Our target is maleylacetoacetate isomerase from Gammaproteobacteria.

Its sequence is: MLLYDYSKSTAAYRVRIALGLKGLTYQRETVSLLDKHQHSDAYRSLNPAGLVPTLVDGDVTLSQSLAIIEYLDERYPQVKLLPSDPVQKAQCRSLALDIACDVHPLNNLRVLQYLTGPFGHSDDDKITWYHHWLKQGFDGLEAKLQGLDSSFIGGEAPNLADICLVAQLFNARRFAFDLTAYPTLTRIESQCQALDAFIQAHPDKS

The starting antibody Fv, numbered sequentially along each chain, is: VH: QVQLQQSGTELVMPGASVKMSCKASGYGLIFAIIHWVKQRPGQGLEWIGSIFLFLRSTSHNEKFKGKATLTVDESSSTAYMQLSSLTSEDSAVYFCSRNGKPGDHDRYWGQGTSVTVSS VL: DIVLTQSPAILSVSPGERVSFSCRASQNVQGYLHWYQQRTNESPRLIIKYASESASGIPSRFSGSGSGTDFTLSINSVESEDIADYYCQQIFSTPLTFGGGTKLELK

A model of the two together, with the target as the first chain:
């Protein structure tokens, strides 16, 4: 099993956490986003969109971190990251997609580069943009989860929503976003970061 | 305005079961998290567990596994707790509480339900 | 389980005095500690959230401080309406736990 990733990629971090929680061994192939290796002919033959991550599992080549995690959850079901009940599963996905659809894409490296390149905006404008969309997403999640007392969104074990949240919080901290208004989200982060799967998947372990 | 109305006093026999209610009003229950807390006469507070309506999930104090069962009826905006195999140690006031409106990190409490297990 | 130890069990004070309530956790709970007031025959009322933030409508004479394992609730000038039991609660990890309480009474 081979994961094409970049250590600080939010989406790639989600997949590393999922692999760790499931106890799956894999090899990493680093795609340097700083050296623009995602645009190489070799990488684009695996993922024409030029985005990380891409998973190769035997004859399966798959992009999109959420699709990869759902594939892993069905293929390797010993440790479930999604509940089996259809309503609970849909609601877990809904929380995960609040990040994966409505926060992360707006703050993806490609968008940031377009702001400072073709649109000619300053680095300060880029940071204001980044923080704005984090605020919109985290305000919504904190409001939905406030008063949650379980260690994880998934209750006694992390689920897909926990994975997406923790990966996004890493990059929120990397961009110096103030998290003091989000005590529920940061409590969940603290609980997740005590788990070996999250510790070993952390970008600083690359 | 968030309000929690709990069911009335229960006088019950040892070994019986009792089911109490906590009706929420004022704001929708979609993201409600309902906590249950026990207080014996003249004693402190003890957390029983909670139910998160959106995920349809429960969190439990191990001490109350098999004693307390938490459910919700979304159509009536009512949370329930059932206590089974009652003993004199179950004689207490039982509170429900919930989270506030989105962005409001306060907690709101029902008035409590008194349960007396007579010998 | 995270054990919260409140001290003293009883505080007897005159109106206008400053009082402090102590809560110690058996494990690090960071800032995830709440304080509740409970008057006789009433439900608990949240007064301090996340160790130091006032709940809505709470008089400014109430304040909270601390982090990690040692927490303090203070009333800088006690009023007669403050006569109650006071509980700390950790909300860091399950099971959620309360301290044993401190009774505030007037001399």

Every structure and every verdict on binding here is a prediction from a modeled interface, with nothing measured.

We begin with heavy-chain F54N. This CDR-H2 phenylalanine lies against target Q91 and L95, and its backbone hydrogen-bonds to Q91. The replacement is predicted to destabilize the complex severely, and no reliable pose emerges. A small polar amide probably cannot cover that helical surface as the ring does.

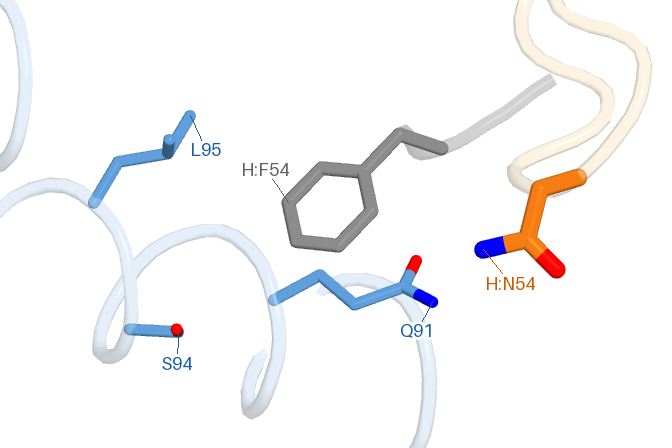
Heavy-chain F54N is laid onto the earlier pose near target Q91, S94 and L95, with the old side chain gray, the new one orange and target residues blue. These views use one predicted model apiece and draw its polar contacts as dashes; the text goes by what most predictions agree on, which may be fewer bonds.

Next comes heavy-chain F31L + light-chain Y32W. F31, in CDR-H1, rests on target K144. Y32, in CDR-L1, packs against target P183 and R187 and hydrogen-bonds to their backbone and to T186. The pair ranks far worse, with no trustworthy pose. Losing the tyrosine hydroxyl may matter, but we cannot separate the two replacements.

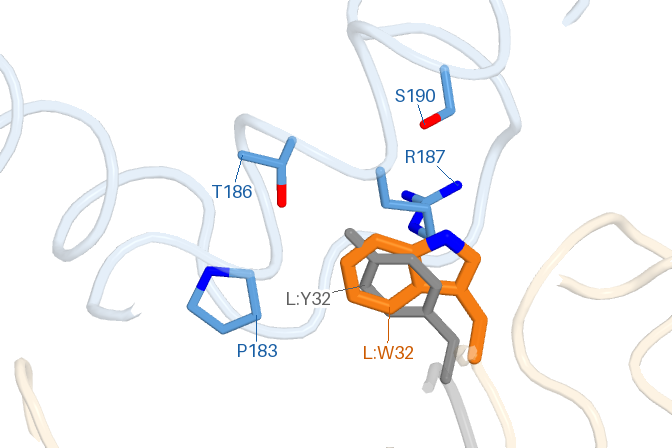
Light-chain Y32W is shown with target P183, T186, R187 and S190.

Heavy-chain G103Y alters a CDR-H3 glycine whose backbone hydrogen-bonds to target Q146. This is computed to be unfavorable. The tyrosine reaches target D139 and A143, and contacts appear elsewhere, but heavy-chain positions 103 and 104 both lose their backbone bonds to Q146. Glycine likely permits a loop shape that tyrosine disturbs.

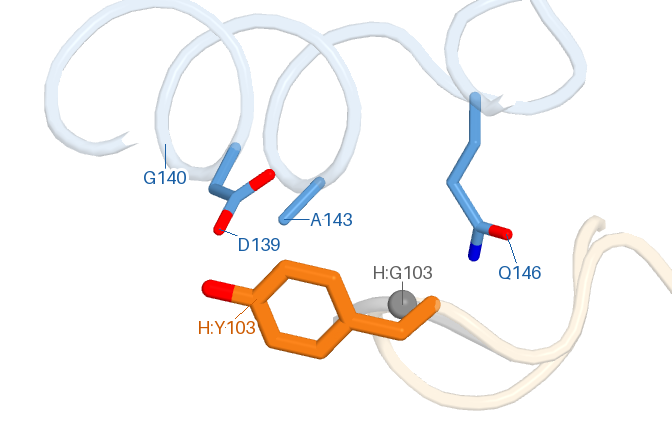
Heavy-chain G103Y is shown with target D139, G140, A143 and Q146.

Now take heavy-chain F52G, in CDR-H2, where the ring packs against target L145 and L148. It is predicted to be very harmful, and the binder finds no dependable placement. Removing the side chain presumably leaves a gap beside those leucines, or loosens the loop.

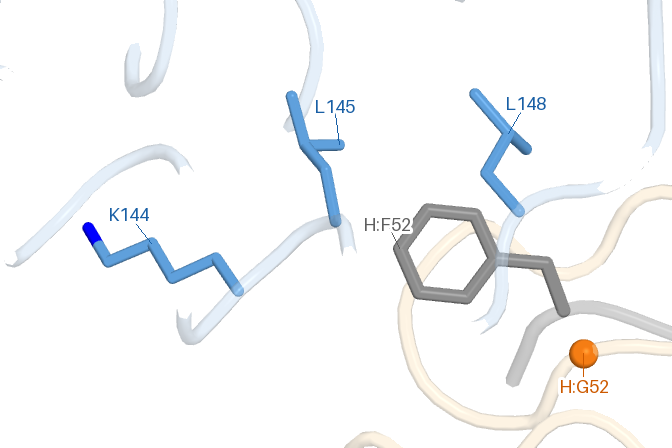
Heavy-chain F52G is shown with target K144, L145 and L148.

The next round is heavy-chain L55K + light-chain Y32K. L55, in CDR-H2, touches target Q91, L95 and I153, with a backbone bond to Q88, while Y32 sits on target P183 and R187. Together they rank far worse, and the pose is uncertain. Either lysine could be responsible, since one would face a partly nonpolar patch and the other a positively charged arginine.

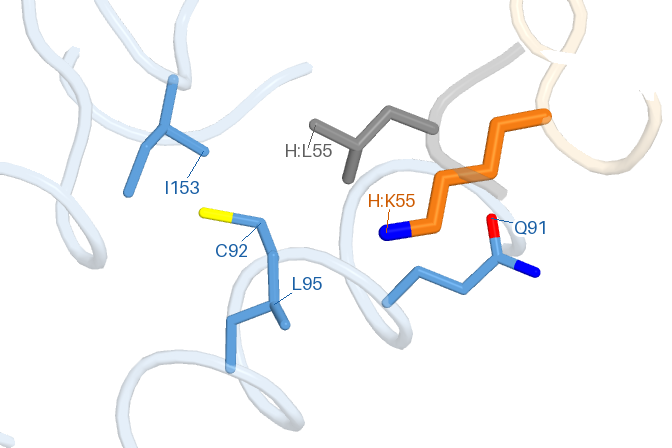
Heavy-chain L55K is laid onto the earlier pose near target Q91, C92, L95 and I153.

Consider heavy-chain G100A + light-chain Y50W. The CDR-H3 glycine makes a backbone bond to target Q146, and the CDR-L2 tyrosine leans on target P183. The combination is computed to be strongly unfavorable and yields no convincing pose. Both add bulk, so crowding is plausible, though we cannot say where.

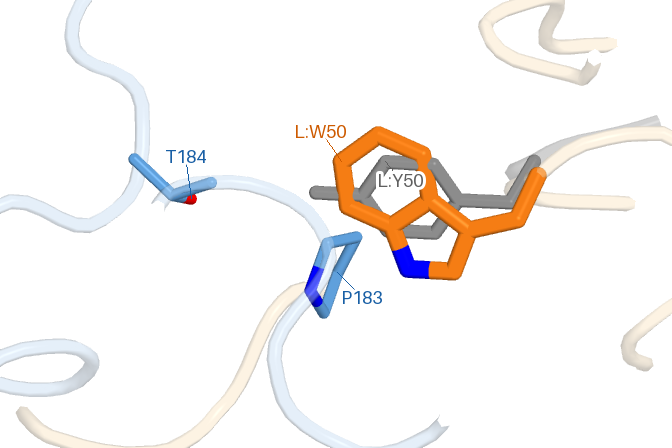
Light-chain Y50W is shown with target P183 and T184.

We turn to heavy-chain H105Y + light-chain Q30E. H105, in CDR-H3, hydrogen-bonds to target E142 and touches P183, and Q30, in CDR-L1, hydrogen-bonds to target S190. This pair is predicted to stabilize the complex, and it becomes the working design. Both hydrogen bonds survive, and Y105 now packs on target E142 and Q146 as well as P183. Heavy-chain K65 also gains a salt bridge to target E156. The larger ring may fill the space better, but the credit belongs to the pair.

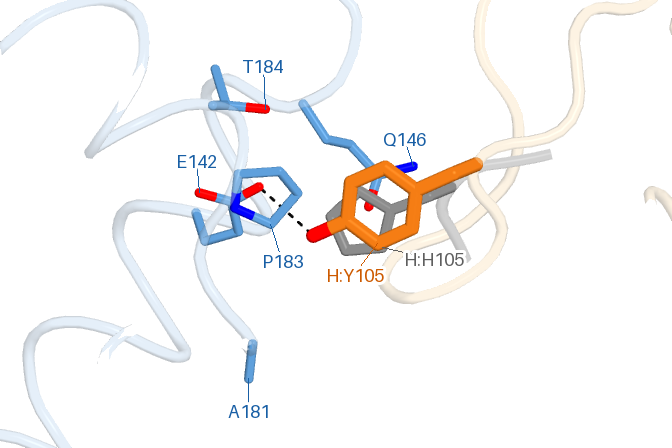
Heavy-chain H105Y is shown with target E142, Q146, A181, P183 and T184.

On that background, heavy-chain F52L revisits the ring beside target L145 and L148. The ranking is essentially unchanged, so we keep phenylalanine. Leucine only grazes target L148, while heavy-chain F54 picks up target K144 and heavy-chain L55 loses some packing. Set against the glycine result, this suggests that position 52 needs nonpolar bulk, though not necessarily a ring.

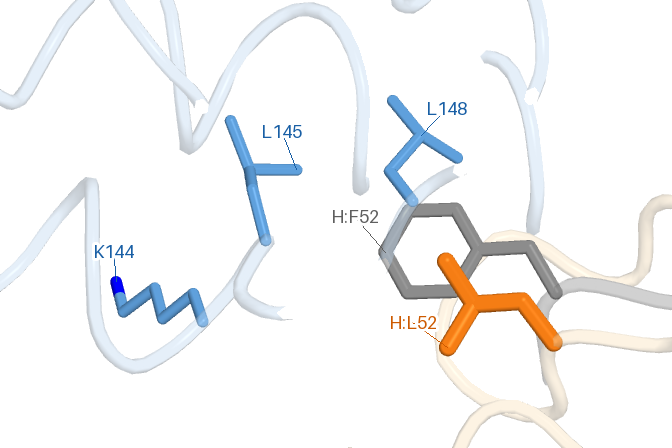
Heavy-chain F52L is shown with target K144, L145 and L148.

Light-chain Y50F removes the hydroxyl from the ring that meets target P183. It is predicted to be harmless, with no gain to carry forward. Phenylalanine keeps the proline contact, so the hydroxyl seems dispensable. So does the salt bridge from heavy-chain K65, which disappears here.

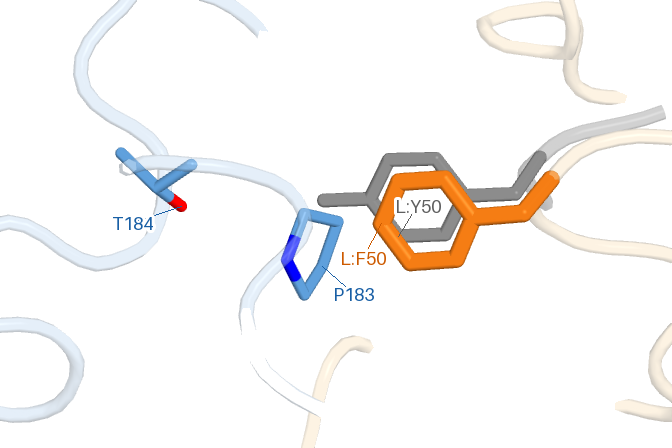
Light-chain Y50F is shown with target P183 and T184.

With heavy-chain L55Y, we return to the leucine on target Q91, L95 and I153. The variant ranks about level, and the working design stands. Tyrosine packs on target Q88 and C92 instead, hydrogen-bonds to N159 and makes a backbone bond to Q88. The new contacts apparently offset the old ones.

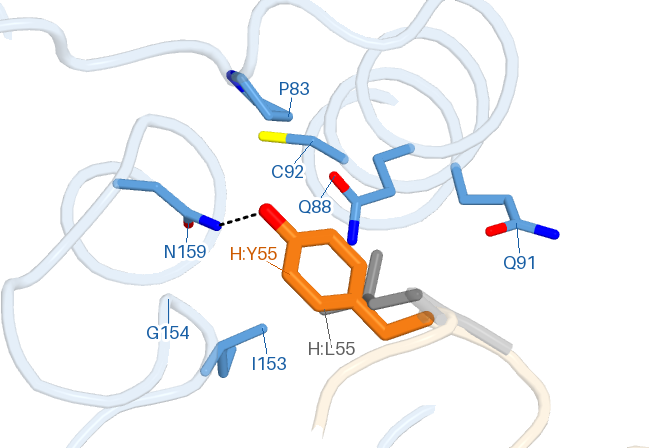
Heavy-chain L55Y is shown with target P83, Q88, Q91, C92, I153, G154 and N159.

Next is heavy-chain P102R + light-chain E30I. The CDR-H3 proline rests on target A143, and the glutamate hydrogen-bonds to target S190. A large destabilization is predicted, with no credible pose. Arginine gives up proline's rigidity and isoleucine's side chain cannot hydrogen-bond, so either or both may be at fault.

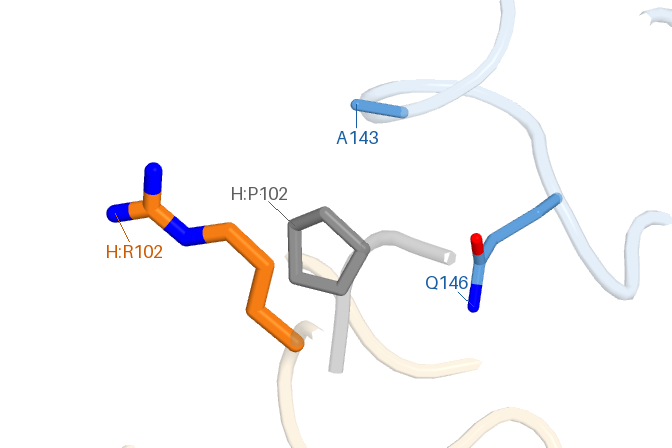
Heavy-chain P102R is laid onto the earlier pose near target A143 and Q146.

Heavy-chain L55T again replaces the leucine facing target Q91, L95 and I153. This one ranks worse. Threonine makes just a backbone bond to target Q88. It is probably too short and polar to offer the packing available to leucine or tyrosine.

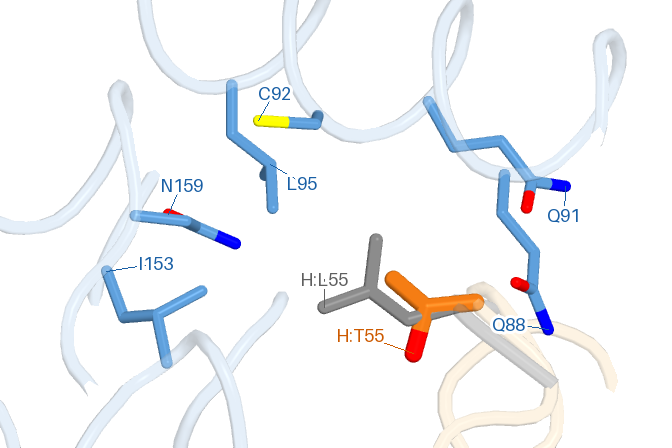
Heavy-chain L55T is shown with target Q88, Q91, C92, L95, I153 and N159.

Light-chain Y50N puts an amide in place of the ring on target P183. The prediction is that it is harmful. Asparagine hardly reaches the proline. Since phenylalanine is tolerated, the likely loss is the broad nonpolar face, a natural partner for a proline ring.

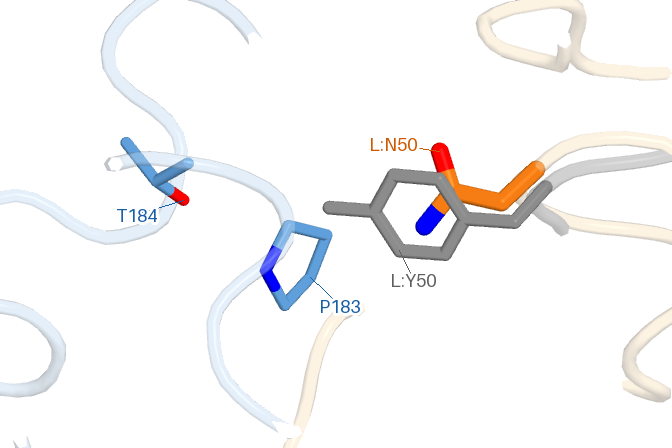
Light-chain Y50N is shown with target P183 and T184.

Now we have light-chain Y32N + Y50L. Both tyrosines contact target P183, and Y32 also engages T186 and R187. The result is computed to be highly unfavorable. L50 still touches the proline, but N32 retains only packing on R187, without the hydrogen bonds. Heavy-chain N99 and G100 also lose their bonds to target Q146. Position 32 is the natural suspect, although it is never changed alone.

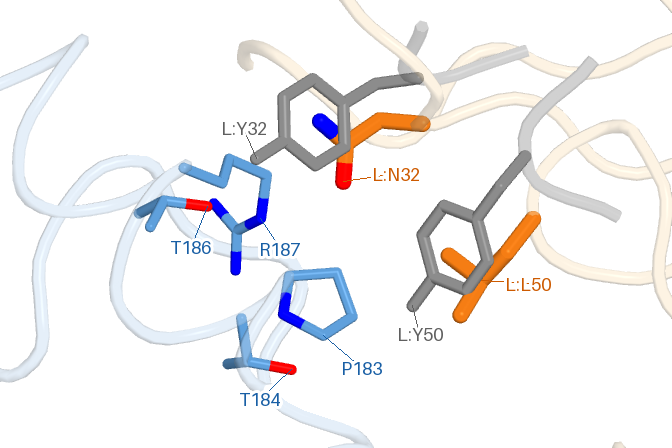
Light-chain Y32N + Y50L is shown with target P183, T184, T186 and R187.

Light-chain E30T shortens the side chain that hydrogen-bonds to target S190. It is predicted to destabilize the complex. Threonine holds no lasting contact with the target, and heavy-chain H35 loses its hydrogen bond to target D149. Reach seems to matter, as both glutamine and glutamate get to the serine.

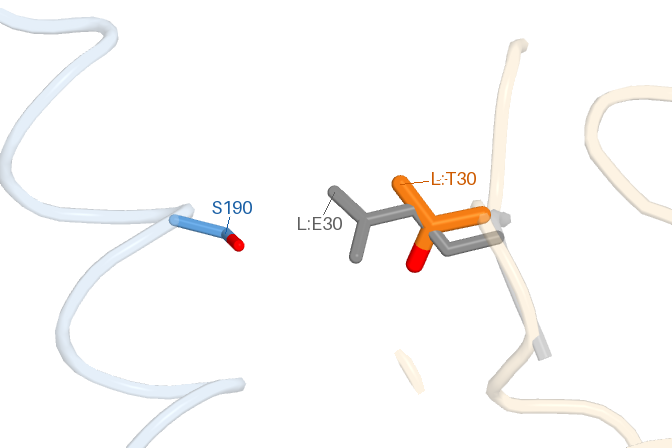
Light-chain E30T is shown with target S190.

Then comes heavy-chain S50D + K101F. S50, in CDR-H2, hydrogen-bonds to target D149, and K101, in CDR-H3, bonds to target Q146 through its backbone. The pair is computed to be neutral and is not kept. D50 only brushes target D149 and S150, while F101 preserves the backbone bond. Heavy-chain R107 gains a salt bridge to D149, which may compensate for placing two acids close together.

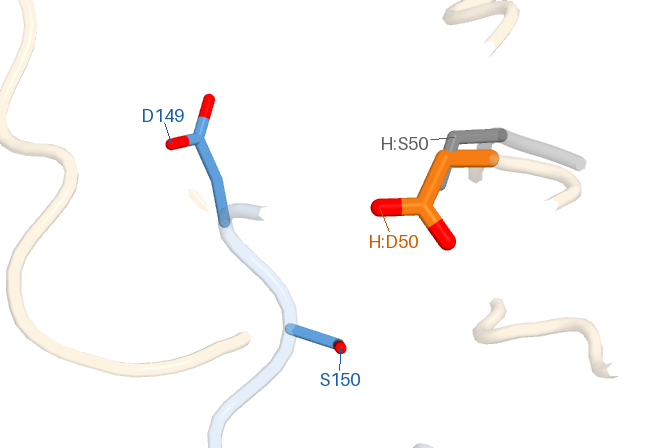
Heavy-chain S50D is shown with target D149 and S150.

Heavy-chain I33G removes a CDR-H1 side chain that packs on target G147 and L148. It ranks far better and becomes the working design. Glycine itself scarcely meets G147, but heavy-chain F52 now packs there, heavy-chain F54 reaches target K144, and light-chain F92 packs on target R187. Meanwhile heavy-chain L55 loses its packing. Perhaps the branched isoleucine holds the target loop too far away, though the contacts alone do not explain so large a gain.

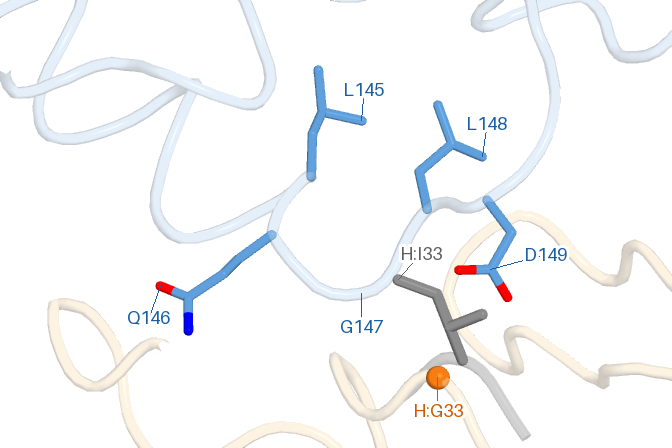
Heavy-chain I33G is shown with target L145, Q146, G147, L148 and D149.

The best design overall therefore carries heavy-chain I33G + H105Y and light-chain Q30E. It ranks far better than the start, and its interface is predicted with confidence.

Its sequence is: VH: QVQLQQSGTELVMPGASVKMSCKASGYGLIFAGIHWVKQRPGQGLEWIGSIFLFLRSTSHNEKFKGKATLTVDESSSTAYMQLSSLTSEDSAVYFCSRNGKPGDYDRYWGQGTSVTVSS VL: DIVLTQSPAILSVSPGERVSFSCRASQNVEGYLHWYQQRTNESPRLIIKYASESASGIPSRFSGSGSGTDFTLSINSVESEDIADYYCQQIFSTPLTFGGGTKLELK

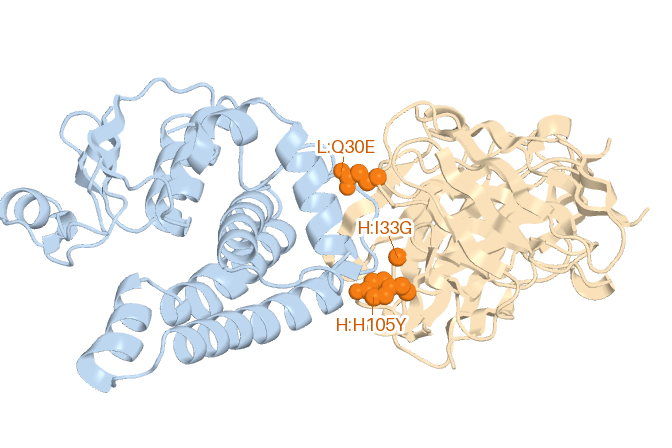
The final complex is shown with the target pale blue, the binder pale orange and the side chains that differ from the start as orange spheres.

So what does this target want? The predictions favor room beside the target's G147 loop, with glycine at heavy-chain 33, and nonpolar bulk next door: phenylalanine or leucine at heavy-chain 52, and phenylalanine at 54 against target L95 and K144. Heavy-chain 55 prefers leucine or tyrosine to threonine, at least while isoleucine occupies position 33.

Target Q146 is held largely by the CDR-H3 backbone, which argues for keeping glycine at heavy-chain 103. Heavy-chain H35 and S50 supply hydrogen bonds to target D149. Around target P183, the models favor tyrosine or phenylalanine at light-chain 50 and, on evidence from paired replacements, tyrosines at light-chain 32 and heavy-chain 105. Light-chain 30 does best with a polar side chain long enough to reach target S190.

What the predictions discourage is stripping heavy-chain 52 bare, putting small polar residues at heavy-chain 54 and 55 or light-chain 50, and adding bulk at heavy-chain 103. They also suggest caution about keeping a side chain merely because it touches the target, since the largest predicted gain comes from taking one away.